Side chains at the interface between a minibinder and FlgN

The target is FlgN from Bacillota, a member of a family known as chaperones for flagellar protein export. The sequence used here, which may be one domain of the protein, is: METKNYLQIMIDSLEKKKKVLQDIVDYNIQQENILQEKEFDGDIFQKNMEEKSACIDILNSLDEGFQSVYDRVRDDIQMYKQNYKNDIQRLQELIREVSSLSATIQAQESRNKVQIERKFRQLREETKTAKRSVSMANKYYQNMSRVSNEPQFMDKKK

The binder is a minibinder of 63 residues, with this starting sequence: MSEEISEIELLKEMFKYIQELLEKEDFDNPDIDLAIAYLIVQNRVLEFLIKESFKSYKKNKKK

This is the structural model for those sequences.
């Protein structure tokens, strides 16, 4: 039983968690840029959302592994705290860094959700305008066909 | 929705509590059990926010 080795595994797990959280920060910056582009690319947006979801799965797996390791060493750490003071301090530092990254992501998600809804409202309005323009063009085209004097045998019932 | 306002309030309380946890920790007697619980809660909050954005995207895409 090497409690110090398990503590290093816990530290490594939090360092991996920090890296995954940094990836989510970057995906949210990418999402901001996708939403600000003049032409909206739905395929890239969907992939961005899928990549963030995969990051959450990794975070949940890391926390499960972290908890499992801690459960094995909890009593030993509590009994011999002075032996592990530096490792415990490193864990505390990493928890603060992870918390700071989580704060950043939560703010990003709140802002980006508003922009998603705004973007799709804009896209729906543009679609309505396009459909109205096509309908008017078809109406004018039908009037041009009537003026160009096609035989009216098929229209006589009107 | 009011749930989105409640989620922001939860986030504020979680950060305040984590900050208080860190400030009150005795370096000789840290509460790692409490820290693990907050890591899990943080993931749940992030998962909720990301799922809400994905749900909003799917709803708008079907239109």
């Amino acid at each position: 039983m090497e409690t110090k080795n398990y503590l290093q595994i816990m530290i490594d797990s939090l360092e991996k968690k920090k890296k995954v959280l940094q990836d989510i920060v970057d995906y949210n910056i990418q999402q901001e840029n996708i939403l600000q582009e003049k032409e909206f690319d739905g395929d890239i947006f969907q992939k961005n959302m899928e990549e963030k979801s995969a990051c959450i799965d990794i975070l949940n797996s890391l926390d499960e592994g972290f908890q499992s390791v801690y459960d094995r060493v909890r009593d030993d750490i509590q009994m011999y705290k002075q032996n592990y003071k530096n490792d415990i301090q490193r864990l505390q530092e990493l928890i603060r860094e992870v918390s700071s990254l989580s704060a950043t992501i939560q703010a990003q998600e709140s802002r980006n959700k508003v922009q998603i809804e705004r973007k799709f409202r804009q896209l729906r309005e543009e679609t309505k305008t396009a459909k109205r323009s096509v309908s008017m063009a078809n109406k004018y085209y039908q009037n041009m066909s009537r003026v160009s004097n096609e035989p009216q045998f098929m229209d006589k019932k009107k | 929705m009011s749930e989105e306002i409640s989620e922001i309030e939860l986030l504020k309380e979680m950060f305040k509590y984590i900050q208080e946890l860190l400030e009150k920790e005795d370096f000789d007697n840290p509460d790692i059990d409490l820290a693990i619980a907050y890591l899990i809660v943080q993931n749940r909050v992030l998962e909720f926010l990301i799922k809400e954005s994905f749900k909003s995207y799917k709803k708008n895409k079907k239109k």

The site is a long surface formed by the target's helices. Tyr70, Arg74 and Ile88 lie toward one end, Lys17, Ile56, Asp63 and Ile105 around the middle, and Phe45 and Phe120 at the other end. The binder has two helices joined by a loop, and lays the second along this surface. Every structure and outcome described here is a computational prediction, and none comes from an assay. A script picks each mutation and makes it on the running best, which at first is the starting design.

L11I, in the binder's first helix, performs on a par with the starting design in silico and is not kept. Neither leucine nor its isomer holds a steady contact with the target here, which probably explains why moving the branch point matters little.

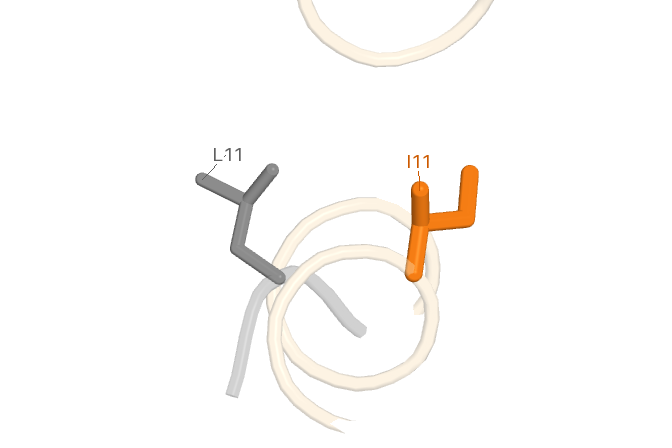
L11I is shown with the old binder laid onto the new pose, the old side chain gray and the new one orange; target residues, blue in the close-ups, are too distant to be drawn here. Only one of the repeated predictions is pictured each time, with dashes for its possible hydrogen bonds; the text follows the consensus of the predictions, so the two can differ.

L46W, in the second helix, underperforms by a wide margin in silico and is dropped. The binder's Leu46 rests against the target's Ile105 in the middle of the site, a pairing of aliphatic side chains. With tryptophan, the binder cannot be placed reliably, so there are no new contacts to interpret. A reasonable inference is that the rigid indole is too large for the space leucine fills.

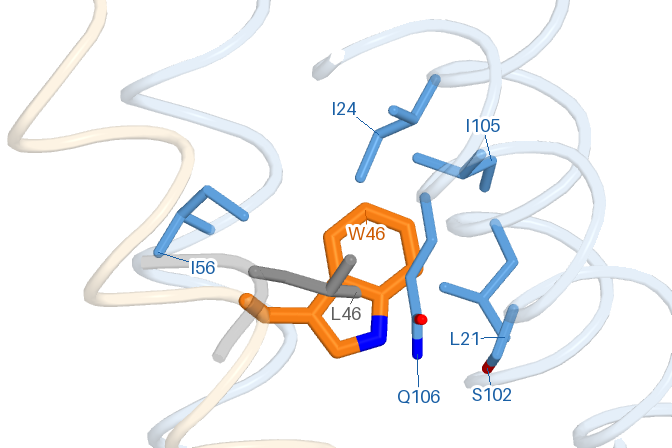
L46W is shown among target residues Leu21, Ile24, Ile56, Ser102, Ile105 and Gln106.

With I32L, near the start of the second helix, computed performance is about unchanged, and isoleucine stays. Both side chains nestle against the target's Tyr70 and Ile88, suggesting that this hydrophobic patch accepts either shape at this size.

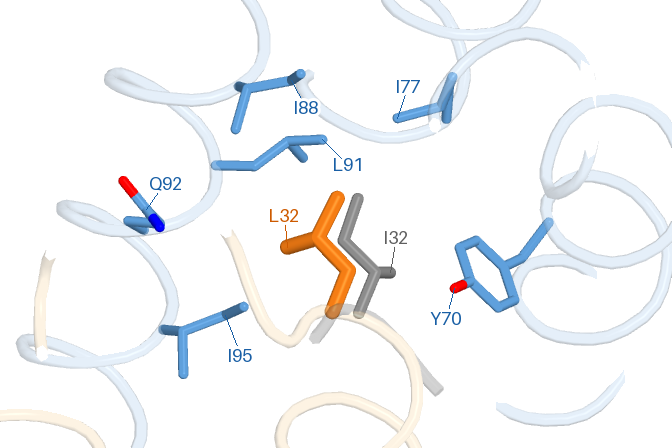
I32L is shown with target residues Tyr70, Ile77, Ile88, Leu91, Gln92 and Ile95.

The I40E variant matches the running best in silico and is set aside. Ile40, on the binder's second helix, only grazes the target's Asp63 and Gln67, and glutamate finds no steady partner. An acid might be expected to repel Asp63, but the position seems peripheral enough for the charge to stay clear.

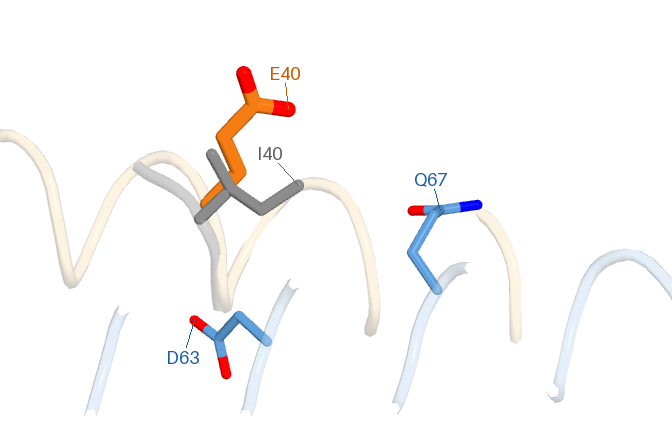
I40E is shown beside target residues Asp63 and Gln67.

L22I, in the first helix, makes no appreciable difference in silico and is not carried forward. The binder's Leu22 brushes the target's Arg96, while isoleucine makes no lasting contact. There appears to be little to lose at this position.

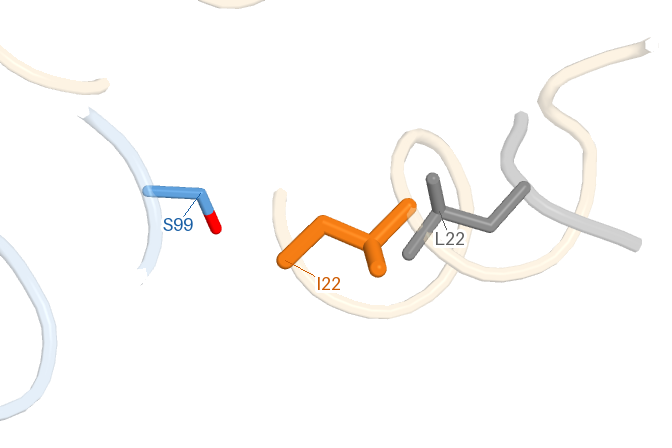
L22I is shown near target Ser99, with the old binder laid onto the new pose.

D28Q, in the loop, comes out level with the running best in silico, so aspartate remains. The binder's Asp28 forms a salt bridge with the target's Lys85, and neutral glutamine gives it up without a replacement. Salt bridges at the edge of an interface compete with water and often contribute little, which may be the case here.

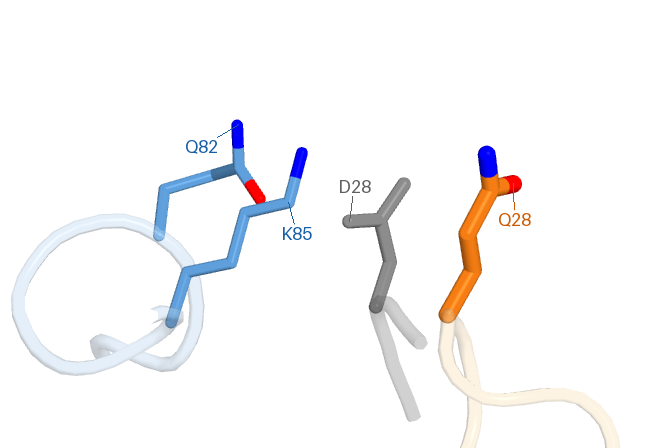
D28Q is shown with target residues Gln82 and Lys85.

I50K greatly underperforms in silico and is discarded. Ile50, on the binder's second helix, lies against the target's Ile56, Lys52 and Glu109, whereas the lysine variant yields no trustworthy bound arrangement. Glu109 might look like a partner for lysine, but long charged side chains also offer carbon stems for hydrophobic packing. Lysine plausibly spoils that compact packing while bringing a like charge near the target's Lys52.

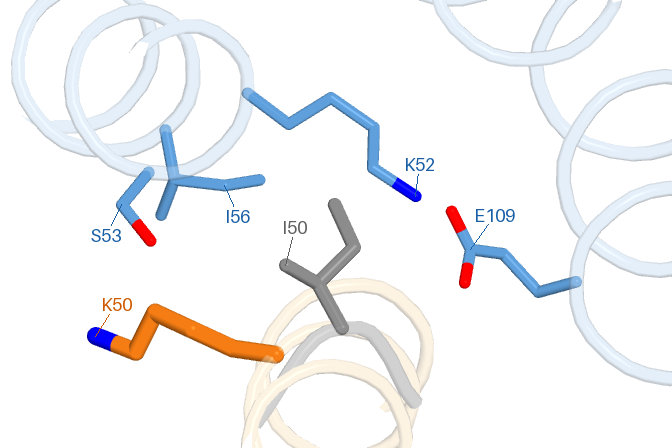
I50K is shown with target residues Lys52, Ser53, Ile56 and Glu109, the variant laid onto the earlier design's pose.

Y57H, toward the far end of the second helix, underperforms in silico, and tyrosine is retained. The binder's Tyr57 lies against the target's Phe45, Gln46 and Phe120, and hydrogen bonds to Gln46 and the backbone of Gly42. Histidine keeps the aromatic contacts and the bond to Gln46, but loses the packing against Gln46 and the bond to Gly42. The smaller, more polar ring probably lacks the reach and surface that this end of the site favors.

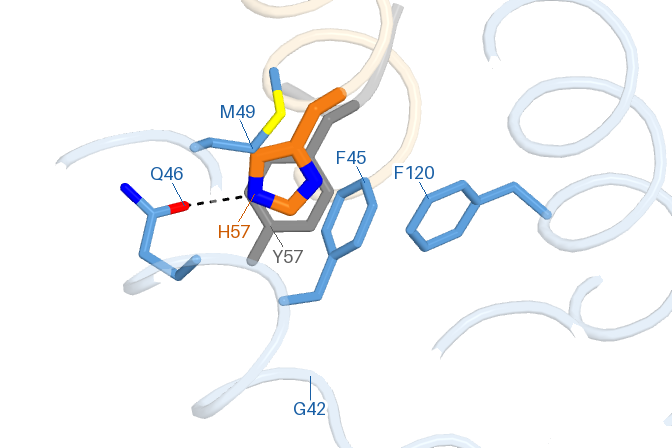
Y57H is shown with target residues Gly42, Phe45, Gln46, Met49 and Phe120.

The charge reversal E25R, in the loop, leaves computed performance much as it was and is not adopted. The binder's Glu25 hydrogen bonds to the target's Gln92, while arginine has no regular partner. The bond from binder Asn29 to target Lys81 also disappears, so these polar contacts seem dispensable in this design.

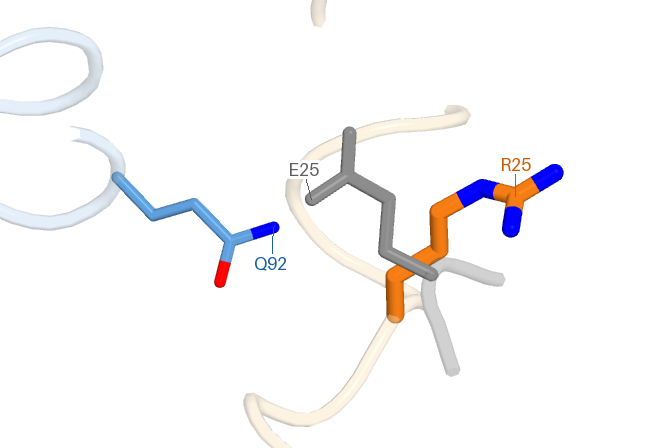
E25R is shown beside target Gln92.

D33E neither outperforms nor underperforms in silico, and the running best is unchanged. Early in the binder's second helix, either acid forms a salt bridge with the target's Arg74 and both touches and hydrogen bonds to its Tyr70. The site apparently accommodates the extra methylene group.

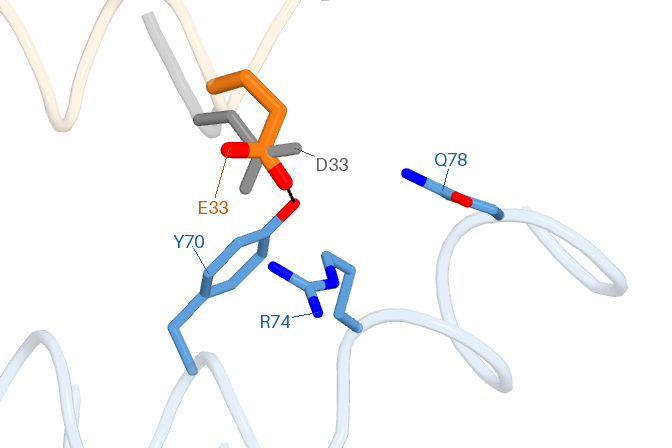
D33E is shown with target residues Tyr70, Arg74 and Gln78.

L11F roughly ties with the running best in silico and is left behind. Unlike leucine, phenylalanine just reaches from the first helix to the target's Ser102 and Gln106, while the binder's loop trades some contacts. Together with L11I, this suggests that binder position 11 has little influence on the interface.

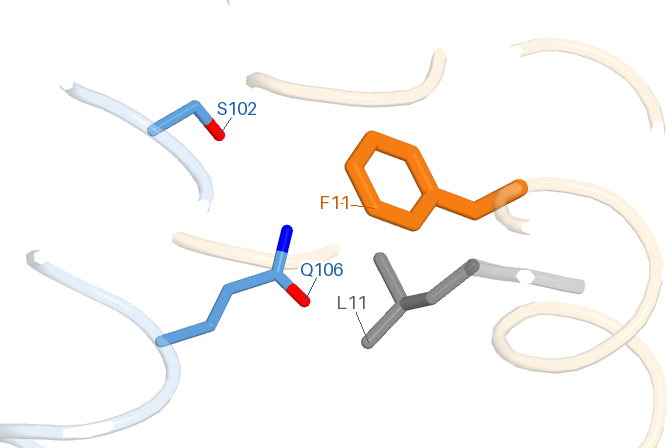
L11F is shown near target residues Ser102 and Gln106, with the old binder laid onto the new pose.

N43S, midway along the second helix, outperforms the starting design in silico and becomes the running best. The binder's Asn43 hydrogen bonds to the target's Lys17 and Asp63 and to the backbone of its Leu59. Serine keeps the bonds to the charged pair and gives up the one to the backbone, and loop contacts with the target's Lys85 and Ile88 also lapse. The contacts alone do not explain the gain. Possibly a small hydroxyl side chain satisfies the same charged partners with less crowding between the helices.

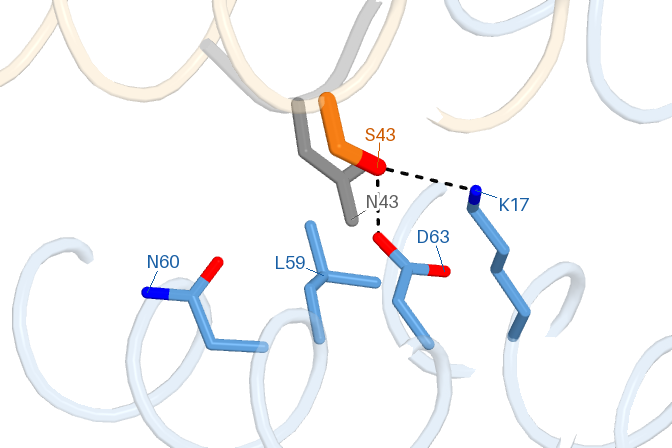
N43S is shown with target residues Lys17, Leu59, Asn60 and Asp63.

Adding V45I gives a variant that outperforms the running best in silico, so N43S/V45I is carried forward. On the binder's second helix, valine and isoleucine both lean on the target's Gln106. Isoleucine may cover it more fully, and it also generally suits a helix better than valine does. The binder's Phe27 gains contact with the target's Gln92 as well, so the benefit need not be wholly local.

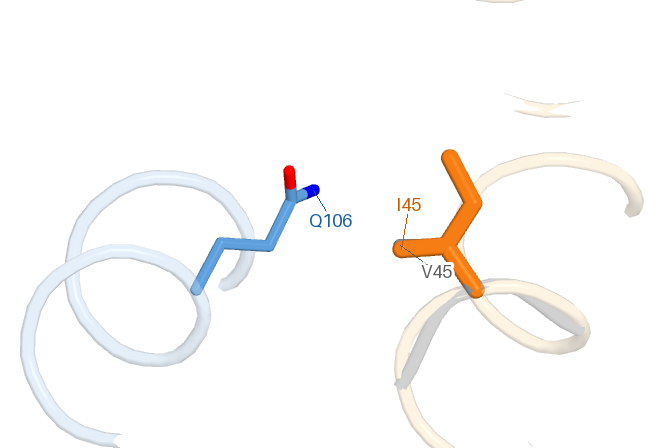
V45I is shown beside target Gln106.

I50Y underperforms N43S/V45I in silico and is rejected. In the running best, the binder's Ile50 fits among the target's Ile24, Lys52, Ile56 and Glu109. Tyrosine keeps Lys52 and Ile56 but exchanges Ile24 and Glu109 for the target's Met49 and Ser53, with a hydrogen bond to the Met49 backbone. Nearby, binder Leu46 loses touch with target Ser102. Read alongside I50K, this suggests that a compact hydrophobic fit is worth more here than a new hydrogen bond.

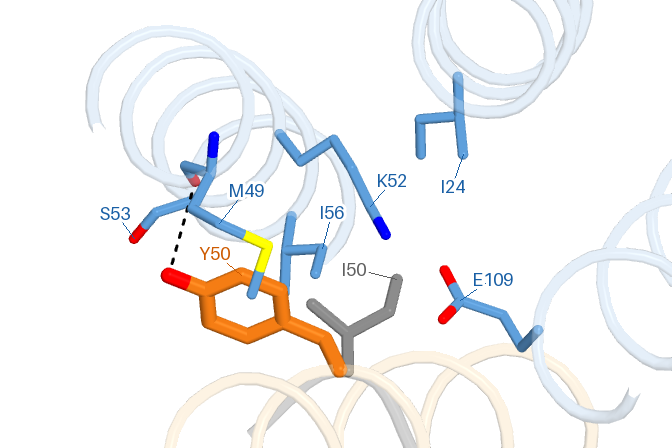
I50Y is shown among target residues Ile24, Met49, Lys52, Ser53, Ile56 and Glu109.

The loop mutation F27W underperforms in silico, and phenylalanine stays. The binder's Phe27 lies across the target's Gln89, Gln92 and Arg96, whereas tryptophan settles on nothing. Contacts from the second helix to the target's Ser99, Phe66 and Gln46 are also reduced. The larger ring may be unable to take the same seat, disturbing how the rest of the binder lies.

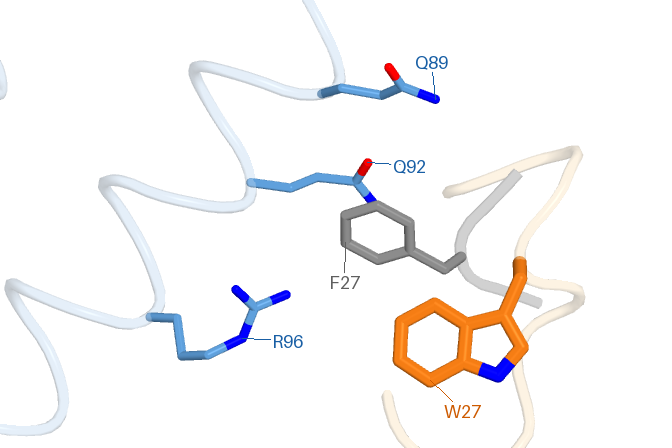
F27W is shown with target residues Gln89, Gln92 and Arg96.

F27Y performs about as well as the running best in silico and does not replace it. Tyrosine stays beside the target's Gln89, Gln92 and Arg96, though it touches them more lightly than phenylalanine. Close packing here therefore seems inessential, and tryptophan's penalty may owe more to its bulk or shape.

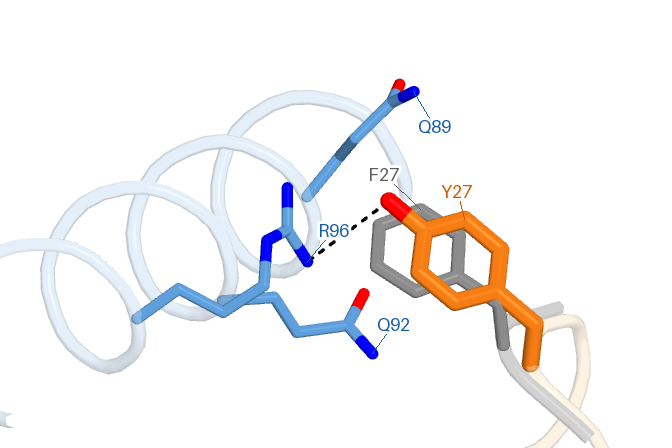
F27Y is shown with target residues Gln89, Gln92 and Arg96.

With P30Q, also in the loop, the design underperforms in silico, so proline is kept. In the running best, the binder's Pro30 sits against the target's Ile88 and Gln92, and its backbone hydrogen bonds to the target's Lys81. Glutamine merely skims Gln92, and the neighboring binder Asn29 loses its own bond to Lys81. Since proline restricts backbone motion, it probably holds the loop in a shape that suits the target.

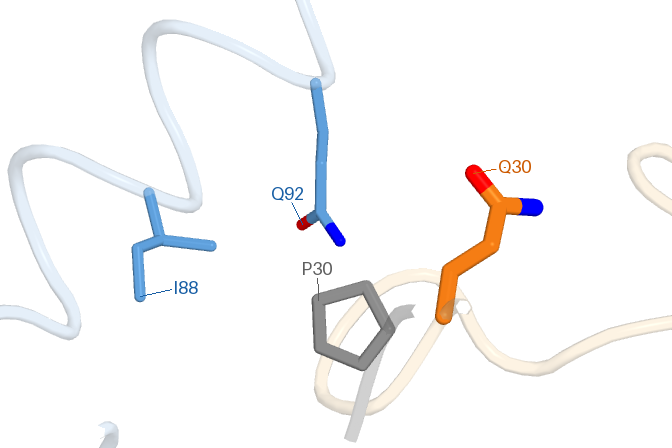
P30Q is shown beside target residues Ile88 and Gln92.

F15Q, in the first helix, outperforms the running best in silico and joins the mutations carried forward. The binder's Phe15, which touches the target's Ala103 in the starting design, by now makes only a glancing contact with its Gln106. Glutamine forms a hydrogen bond with Gln106, and an amide plausibly suits this polar neighbor better than a poorly packed ring. Other shifts may contribute: binder Ala35 gains contact with target Ile95, for example, while binder Tyr57 loses its hydrogen bond to target Gln46.

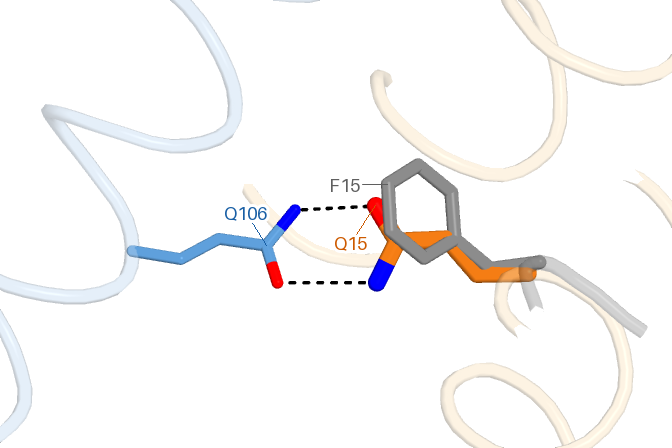
F15Q is shown beside target Gln106.

S53N, in the second helix, is essentially neutral in silico and is not kept. In the running best, the binder's Ser53 only brushes the target's Met49 and Ile116. Asparagine hydrogen bonds to the side chain and backbone of target Glu109 and rests on target Lys113. Meanwhile binder Ile50 parts from target Lys52, and binder Lys51 loses target Ile56 and a salt bridge to Asp57. The gains and losses may simply cancel.

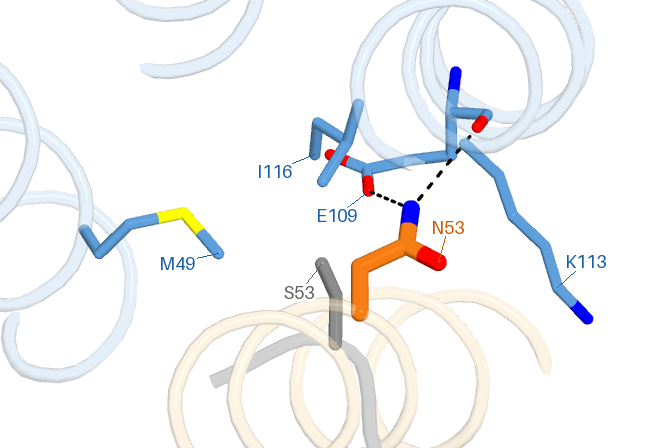
S53N is shown with target residues Met49, Glu109, Lys113 and Ile116.

The best design overall is F15Q/N43S/V45I, which far outperforms the starting design in silico and has a confidently predicted interface. Its sequence is: MSEEISEIELLKEMQKYIQELLEKEDFDNPDIDLAIAYLIVQSRILEFLIKESFKSYKKNKKK

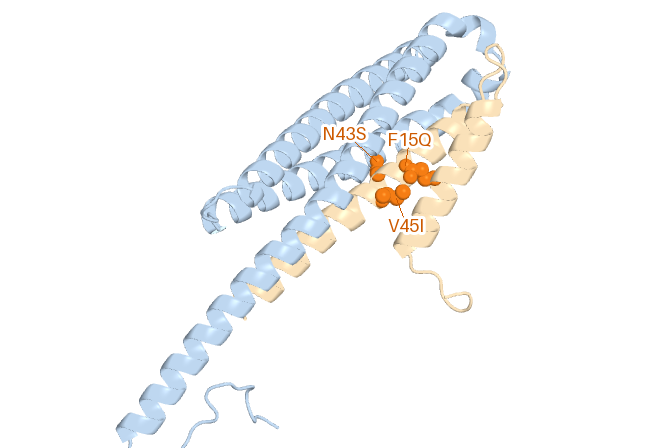
The whole final complex is shown with the target pale blue, the binder pale orange and the side chains changed by F15Q/N43S/V45I as orange spheres.

For this target, the predictions favor a long binder helix with medium-sized aliphatic side chains at its center: Leu46 against the target's Ile105, Ile50 against its Ile24 and Ile56, and isoleucine over valine at position 45, beside its Gln106. Toward the ends of that helix, they favor tyrosine over histidine at position 57, against the target's Phe45 and Phe120, and accept either isoleucine or leucine at position 32, against its Tyr70 and Ile88.

Where the target is polar, the predictions favor a matching partner on the binder: a small Ser43 for the target's Lys17 and Asp63, and Gln15 for its Gln106, with either acid serving at position 33 opposite its Arg74. In the binder's loop they favor Pro30, and phenylalanine or tyrosine at position 27. Binder positions 11, 22, 25, 28 and 40 are indifferent to the substitutions tried. The changes most damaging to predicted binding are tryptophan at 46 and lysine at 50, with smaller penalties for tyrosine at 50, histidine at 57, tryptophan at 27 and glutamine at 30. Above all, the predictions argue against putting bulky rings or charge into the hydrophobic center of the interface.